User: The target is an HTH iclR-type domain-containing protein from Phenylobacterium, possibly just one domain of it.

Target: MPPPTAEIAPGGAPARAVWRLIGTYMLRVAEELSRVGHLMDGIILFEVFRSNTEHWPPEVRGEEGTTAADMVPDTMRRPVTPGGVARRLGLPPETVRRHALRLVDRGLLARVPGGLILPAETLARQNVFPALAANAANLQRMMGALSQLGVLRLWDAEEAGDHGQEHAAAVG

Starting minibinder: GSDDIDVLIGIVALAYIDFALTEMARVKRKSAGNPDDLDAQDAINFLDRLARRAIEENAKYLSDEDVERLYYDADNV

Predicted structure:
């Protein structure tokens, strides 16, 4: 019996092709995150941004623009402590504090009462966002390839009996 | 069904392991093995934990052969 993860993914594609495609996208993300300096700098910046904004409604999260005038104000960004970042990432607190202090010194993060924010002014500068712009293209490329492999049809192909003819009698 | 979900879990876990090991190899090469490069060491430690966690938490979905191949490939790129 071949190992299940080495053979065929749902939808018929070779499993190795699928996980290599996903892994390739992840490597491209890591490359873009590293452009701010070191990989861990990029990871910590991203987690700060996520933590600052996770309480926003989805429509606010999706509508933030690329200029300071179009950005959500910094007062709506909930600060996160370096300890909070460390817990969310599973990193030692001293590792996070070292990277965060350097990012503050470089003007990429700001310290405010309650912790750290990624300020709107930093988000508006293009040299911080080349990674985000490239990420959208890489994600679209990955999703297109996954779609062509049929993996994204899993939920359609595996539904029991075409929704099971879920008549009232079948739901007994 | 649930069999297809189990297969997908294994595939996603392999993708995480592949990413972590490949990126770790890249960081090691860029730092030239310098133990005083703390940024490289932080990244290597994070990626090592990512790979080990993915293996441990998803062991029942993975074959030892596939995991061993990923380690071999990362060392020989």
């Amino acid at each position: 019996m071949p190992p299940p993860t080495a053979e065929i993914a749902p939808g018929g594609a070779p499993a190795r092709a699928v996980w290599r495609l996903i892994g390739t996208y992840m490597l491209r993300v890591a490359e873009e995150l590293s452009r701010v300096g070191h990989l861990m700098d990029g990871i910590i910046l991203f987690e700060v941004f996520r933590s600052n904004t996770e309480h926003w409604p989805p429509e606010v999260r999706g509508e933030e623009g690329t200029t300071a005038a179009d950005m959500v104000p910094d007062t709506m960004r909930r600060p996160v402590t370096p300890g909070g970042v460390a817990r969310r990432l599973g990193l030692p607190p001293e590792t996070v504090r070292r990277h965060a202090l350097r990012l503050v010194d470089r003007g990429l993060l700001a310290r405010v009462p309650g912790g750290l924010i990624l300020p709107a002014e930093t988000l508006a500068r293009q040299n911080v966002f080349p990674a985000l712009a490239a990420n959208a293209a890489n994600l679209q490329r990955m999703m297109g390839a996954l779609s062509q492999l049929g993996v994204l049809r899993l939920w359609d192909a595996e539904e029991a009996g075409d929704h099971g003819q879920e008549h009232a009698a079948a739901v007994g | 069904g649930s069999d297809d979900i189990d297969v997908l879990i294994g595939i996603v876990a392999l993708a995480y392991i592949d990413f972590a090991l490949t990126e770790m190899a890249r960081v090691k090469r860029k730092s030239a093995g310098n133990p005083d490069d703390l940024d490289a060491q932080d990244a290597i430690n994070f990626l090592d934990r990512l790979a080990r966690r993915a293996i441990e938490e998803n062991a029942k979905y993975l074959s030892d052969e596939d995991v061993e191949r990923l380690y071999y490939d990362a060392d020989n790129v």

What is the site like?

Reply: It is mostly helical. The target's Trp19, Ile22, Met26, Leu27 and Met40 offer nonpolar surface, while its His38, Arg98, His99 and Arg102 form a polar patch. All structures and binding effects here are computed, and none is experimentally tested.

User: Is the I11H, F19L variant predicted to bind better, worse or the same as the starting design?

Reply: Far worse, with no reliable pose. In helix 1, binder Ile11 rests against target Ala9, Ala15, Val18 and Trp19, and binder Phe19 against target Met26, Leu27 and Ala30. Polar histidine and smaller leucine may each fit these greasy surfaces poorly.

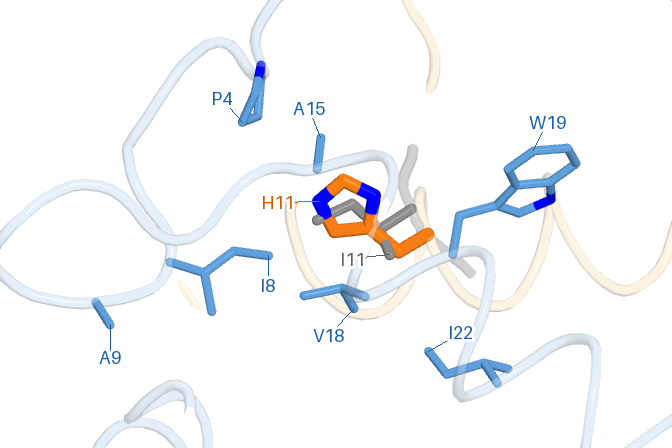
I11H near target Val18 and Trp19, with the old side chain gray, the new one orange and target residues blue. Dashes in these pictures mark polar contacts in a single prediction; only those that persist from model to model count as bonds in the text.

User: Does D39Y with S63R sacrifice predicted binding strength?

Reply: Yes, heavily, and the placement becomes uncertain. Binder Asp39, in helix 2, hydrogen-bonds to target His38 and forms a salt bridge with target Arg102, which neutral tyrosine cannot do. Binder Ser63, in a loop, has no stable contact to lose.

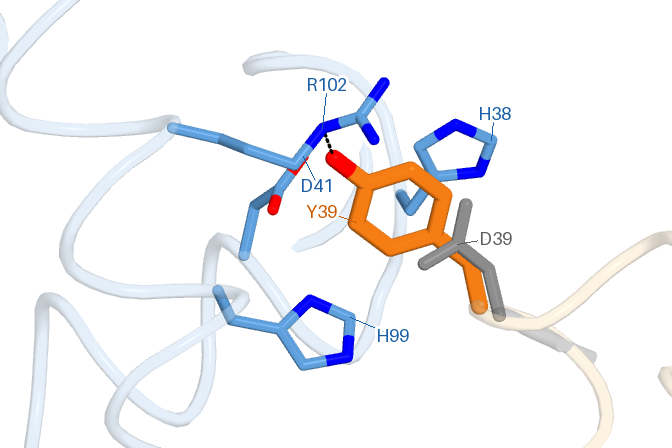
D39Y near target His38 and Arg102.

User: Is the A15G, R69L variant expected to bind less well than the running best?

Reply: No, better, so both changes stay. Binder Ala15 sits against target Trp19 and Ile22, which glycine only grazes, while binder Val12 gains contact with target Ile22. In helix 3, leucine replaces an arginine close to target Arg16. A closer fit or relieved charge repulsion could explain the gain.

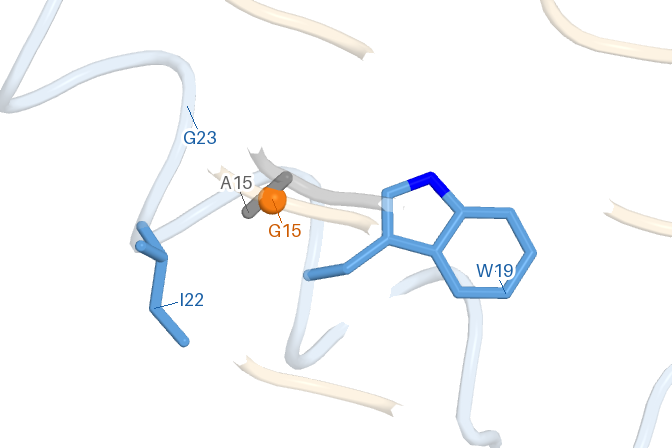
A15G near target Trp19, Ile22 and Gly23.

User: Rate D42Y with E65V in the predictions: helps, hurts or neutral?

Reply: Hurts badly, leaving no dependable pose. Binder Asp42 touches target Thr95, pairs with Arg98 and hydrogen-bonds to His99, a basic setting that probably suits a carboxylate better than a bulky ring. Binder Glu65's contact with target Pro4 may matter too.

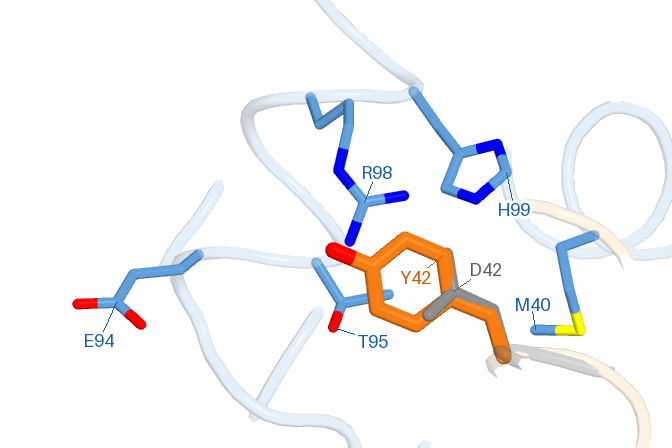
D42Y, laid onto the earlier pose, near target Thr95, Arg98 and His99.

User: Weaker or stronger in the model: the binder with F19Y and D73E?

Reply: Much weaker, without a settled pose. Binder Asp73 has no lasting contact in the running best, so suspicion falls on tyrosine's hydroxyl, which may be unwelcome among target Met26, Leu27 and Ala30.

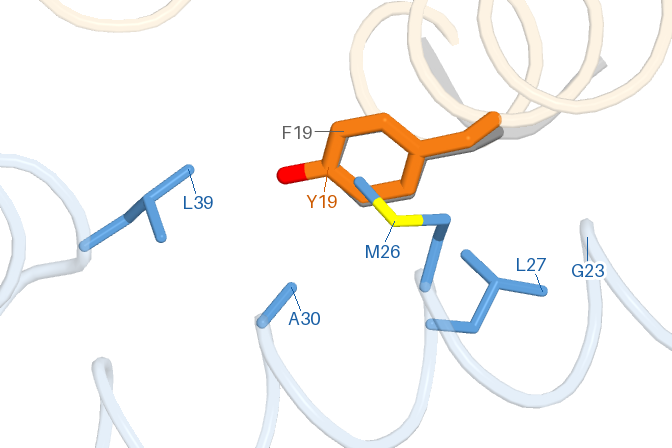
F19Y near target Met26, Leu27 and Ala30.

User: Following F46L and L47I, how does predicted binding compare with the running best?

Reply: It is far worse, and the docking is uncertain. In helix 2, binder Phe46 nestles against target Met40, Ile43 and Leu91, while binder Leu47 just brushes target Leu39. Leucine may underfill the ring's space, though branched isoleucine could also strain the helix.

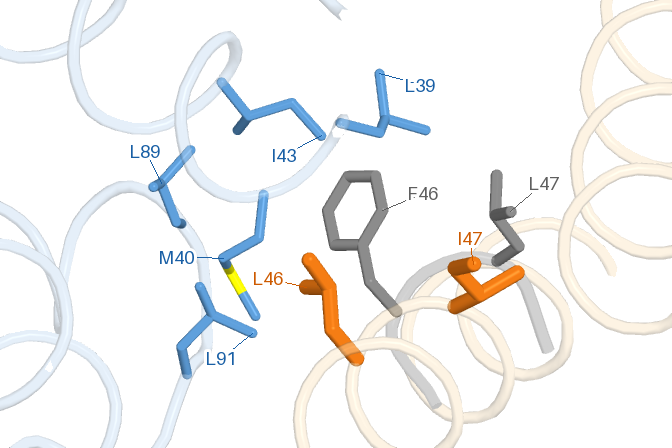
F46L and L47I near target Leu39, Met40, Ile43 and Leu91.

User: Is the E23V, D42N, E65Q variant modeled as better, worse or the same?

Reply: Much worse, with no credible pose. Binder Glu23 only skims target Leu27 and Leu39, and binder Glu65 touches target Pro4. Asparagine keeps binder Asp42's shape but not its charge, suggesting that the bridge to target Arg98 matters, although no change is isolated.

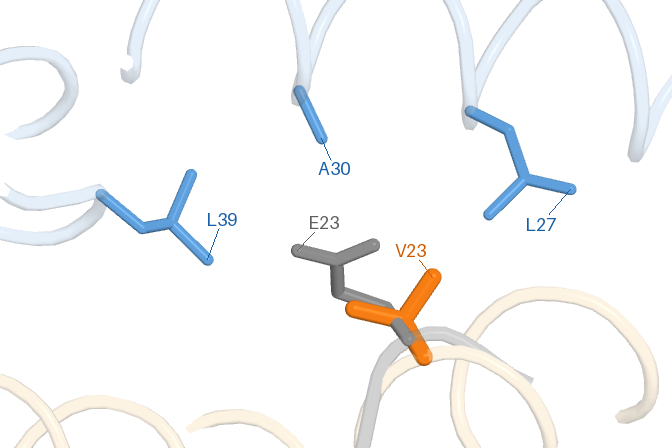
E23V, laid onto the earlier pose, near target Leu27, Ala30 and Leu39.

User: Do I5M and D39Q cost predicted strength?

Reply: Yes, a great deal, and no clear pose emerges. Binder Ile5 leans on target Trp155, which methionine might disturb. Glutamine, longer than binder Asp39 and neutral, cannot keep the salt bridge to target Arg102.

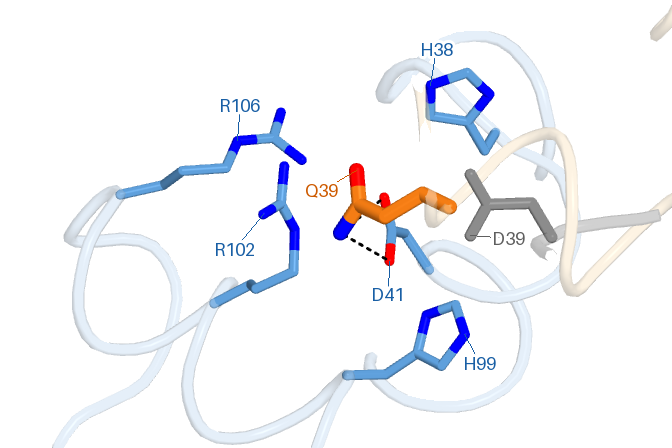
D39Q near target His38 and Arg102.

User: Should the D39Y, A43Y variant bind less well than the running best?

Reply: Yes, far less well by prediction, with its position unresolved. Besides removing binder Asp39's charge, it puts a large ring where binder Ala43 lightly meets target Leu39 and Met40, possibly crowding them.

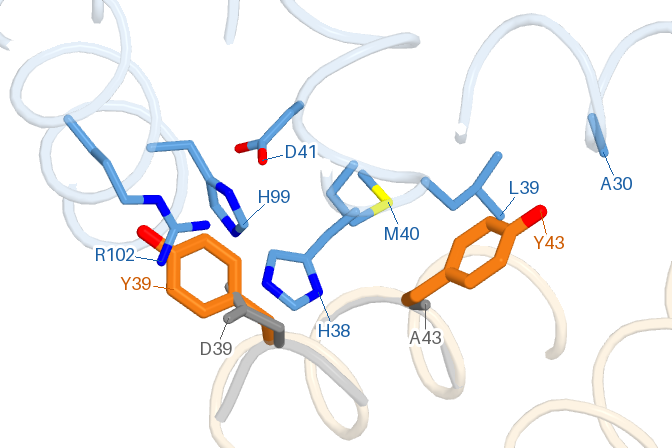
D39Y and A43Y, laid onto the earlier pose, near target His38, Leu39, Met40 and Arg102.

User: Do E65K, L70F and Y72R together help, hurt or leave computed binding unchanged?

Reply: They hurt greatly. These helix 3 positions lose their respective contacts with target Pro4, Trp19 and Met1, and binder Val7, Leu38 and Asp66 lose contacts too. Added positive charge may be unwelcome near an arginine-rich target, or the ring may fit poorly.

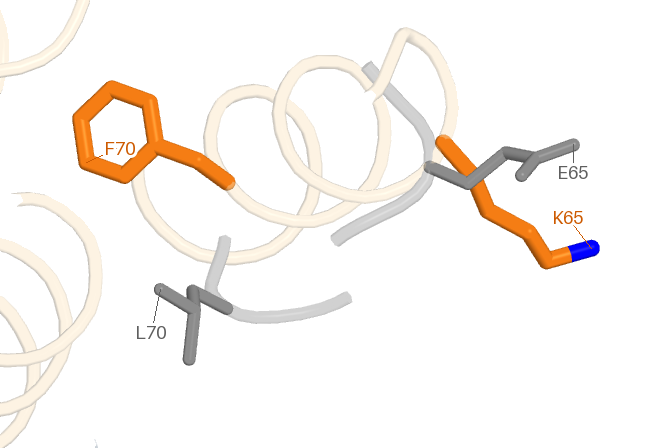
E65K and L70F, with the old binder laid onto the new pose and no target residue close enough to draw.

User: Is the binder with G1S and L70I predicted to be weaker or stronger?

Reply: Stronger, and it becomes the running best. Neither residue at the binder's first position holds a target contact, and isoleucine lacks binder Leu70's steady contact with target Trp19. The contacts don't explain this gain.

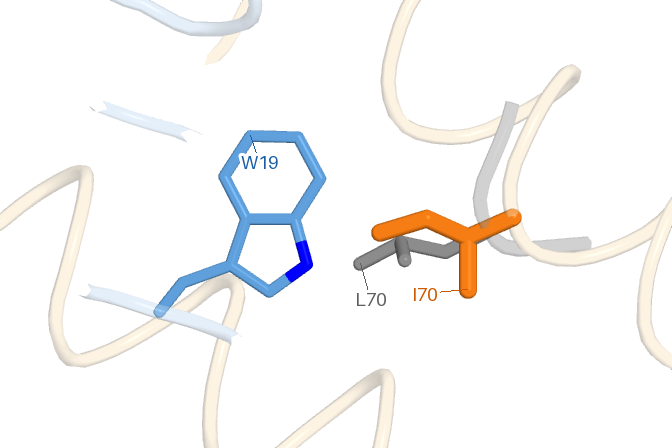
L70I near target Trp19.

User: After L8V and I11P, how does modeled binding compare?

Reply: It is worse, and the pose shifts. Binder Val8 keeps target Val151 but loses Pro10. Binder Pro11 keeps target Ala15 and Val18 and gains Ile8, but loses Ala9 and Trp19. Shorter side chains, and proline's tendency to distort helices, plausibly loosen helix 1.

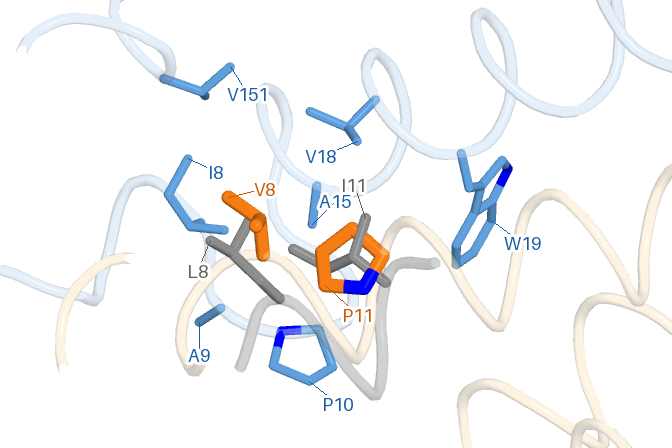
I11P and L8V near target Pro10, Val18, Trp19 and Val151.

User: Is the D39N, L69Q variant expected to be better, worse or the same?

Reply: Far worse. Binder Asn39 hydrogen-bonds to target His38 and Arg102, but the salt bridge is gone. Binder Gln69 loses leucine's faint contacts with target Pro2 and Arg16. Hydrogen bonds apparently cannot replace the charge, though glutamine may share the blame.

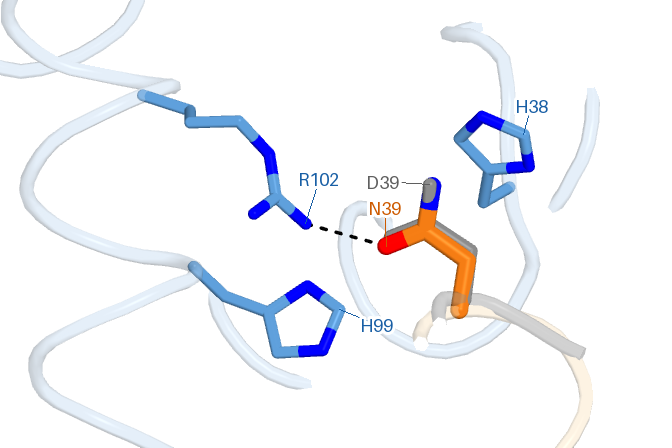
D39N near target His38, His99 and Arg102.

User: Does G15A with L47N give up predicted strength?

Reply: Yes, a lot, and the pose becomes unreliable. Alanine restores the starting methyl group beside target Trp19 and Ile22. Since the starting design accommodates it, polar asparagine replacing binder Leu47, near target Leu39, is also suspect, perhaps by destabilizing the binder's fold.

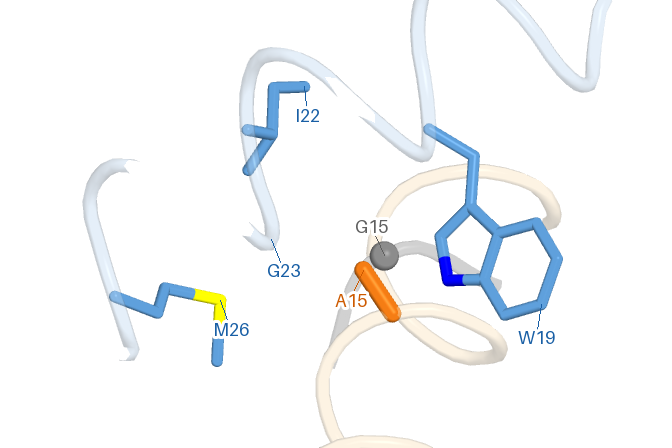
G15A near target Trp19, Ile22 and Gly23.

User: Is the I5E, K60P, S63H variant modeled to bind less well?

Reply: No, better, so all three carry forward. Binder Glu5 gives up isoleucine's contact with target Trp155, binder position 60 stays out of contact, and binder His63 just reaches target Glu7. Binder Asp66 also comes near that like-charged Glu7, so the contacts offer no clear reason.

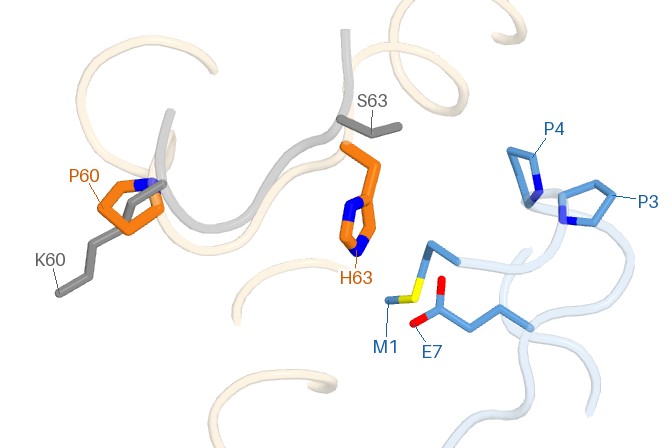
S63H and K60P, with target Pro4 and Glu7.

User: How do the predictions rate F19T with F46M?

Reply: It hurts severely, with no trustworthy pose. Both binder rings go, one facing target Met26 and Leu27, the other target Met40, Ile43 and Leu91. Small threonine and flexible methionine probably cannot match their broad packing.

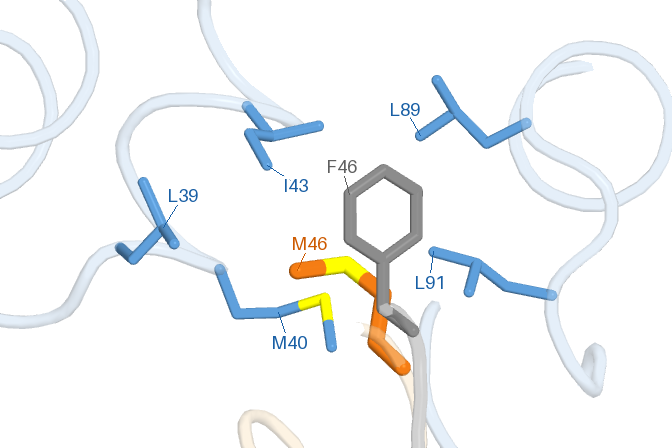
F46M near target Met40, Ile43 and Leu91.

User: Weaker or stronger by prediction: the binder with A43M and F46L?

Reply: Much weaker. Binder Met43 packs more fully than alanine against target Leu39 and Met40, but binder Leu46 keeps only target Met40 and Leu91, losing Ile43. Binder Leu38 also loses target Arg98. Extra bulk nearby seemingly cannot stand in for the ring.

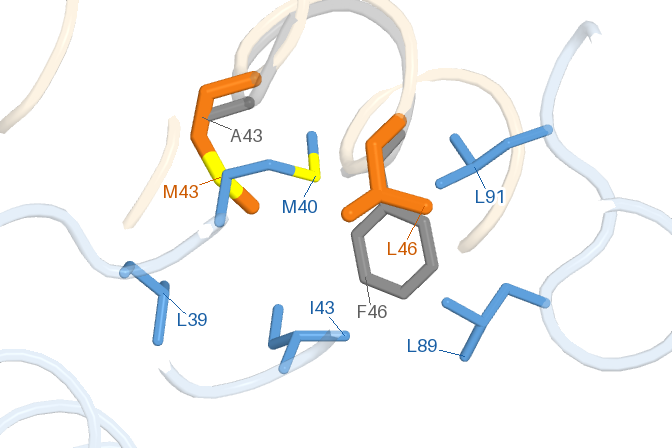
F46L and A43M near target Leu39, Met40, Ile43 and Leu91.

User: Which design is best overall?

Reply: The one carrying G1S, I5E, A15G, K60P, S63H, R69L and L70I. It is predicted to bind far better than the start, with a confidently modeled interface in which binder Leu69 and Ile70 both rest on target Trp19.

Final sequence: SSDDEDVLIGIVALGYIDFALTEMARVKRKSAGNPDDLDAQDAINFLDRLARRAIEENAPYLHDEDVELIYYDADNV

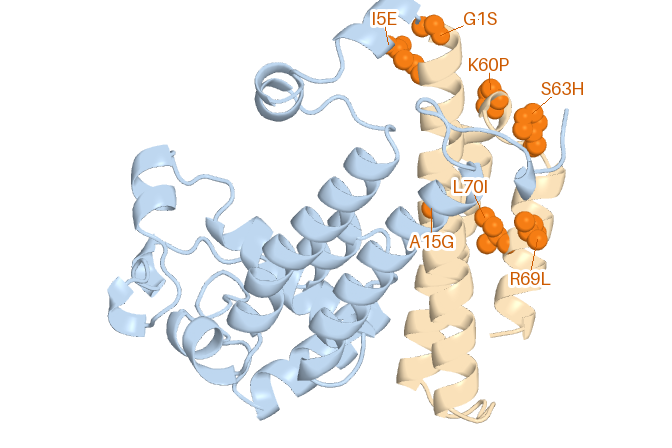
The final complex, with the target pale blue, the binder pale orange and side chains that differ from the start as orange spheres.

User: What does this target want from a binder?

Reply: The predictions favor nonpolar packing alongside two acidic anchors. Binder Ile11 covers target Val18 and Trp19, binder Phe19 covers target Met26 and Leu27, and binder Phe46 covers target Met40, Ile43 and Leu91. Binder Asp39 and Asp42 pair with target Arg102 and Arg98, respectively. Small residues at binder positions 15 and 43 and aliphatic ones at 69 and 70 accompany the best result.

They disfavor neutralizing either aspartate, shrinking either phenylalanine, placing polar groups or proline in the nonpolar contacts, and adding positive charge to helix 3. Because every variant combines changes, each of these preferences remains an inference.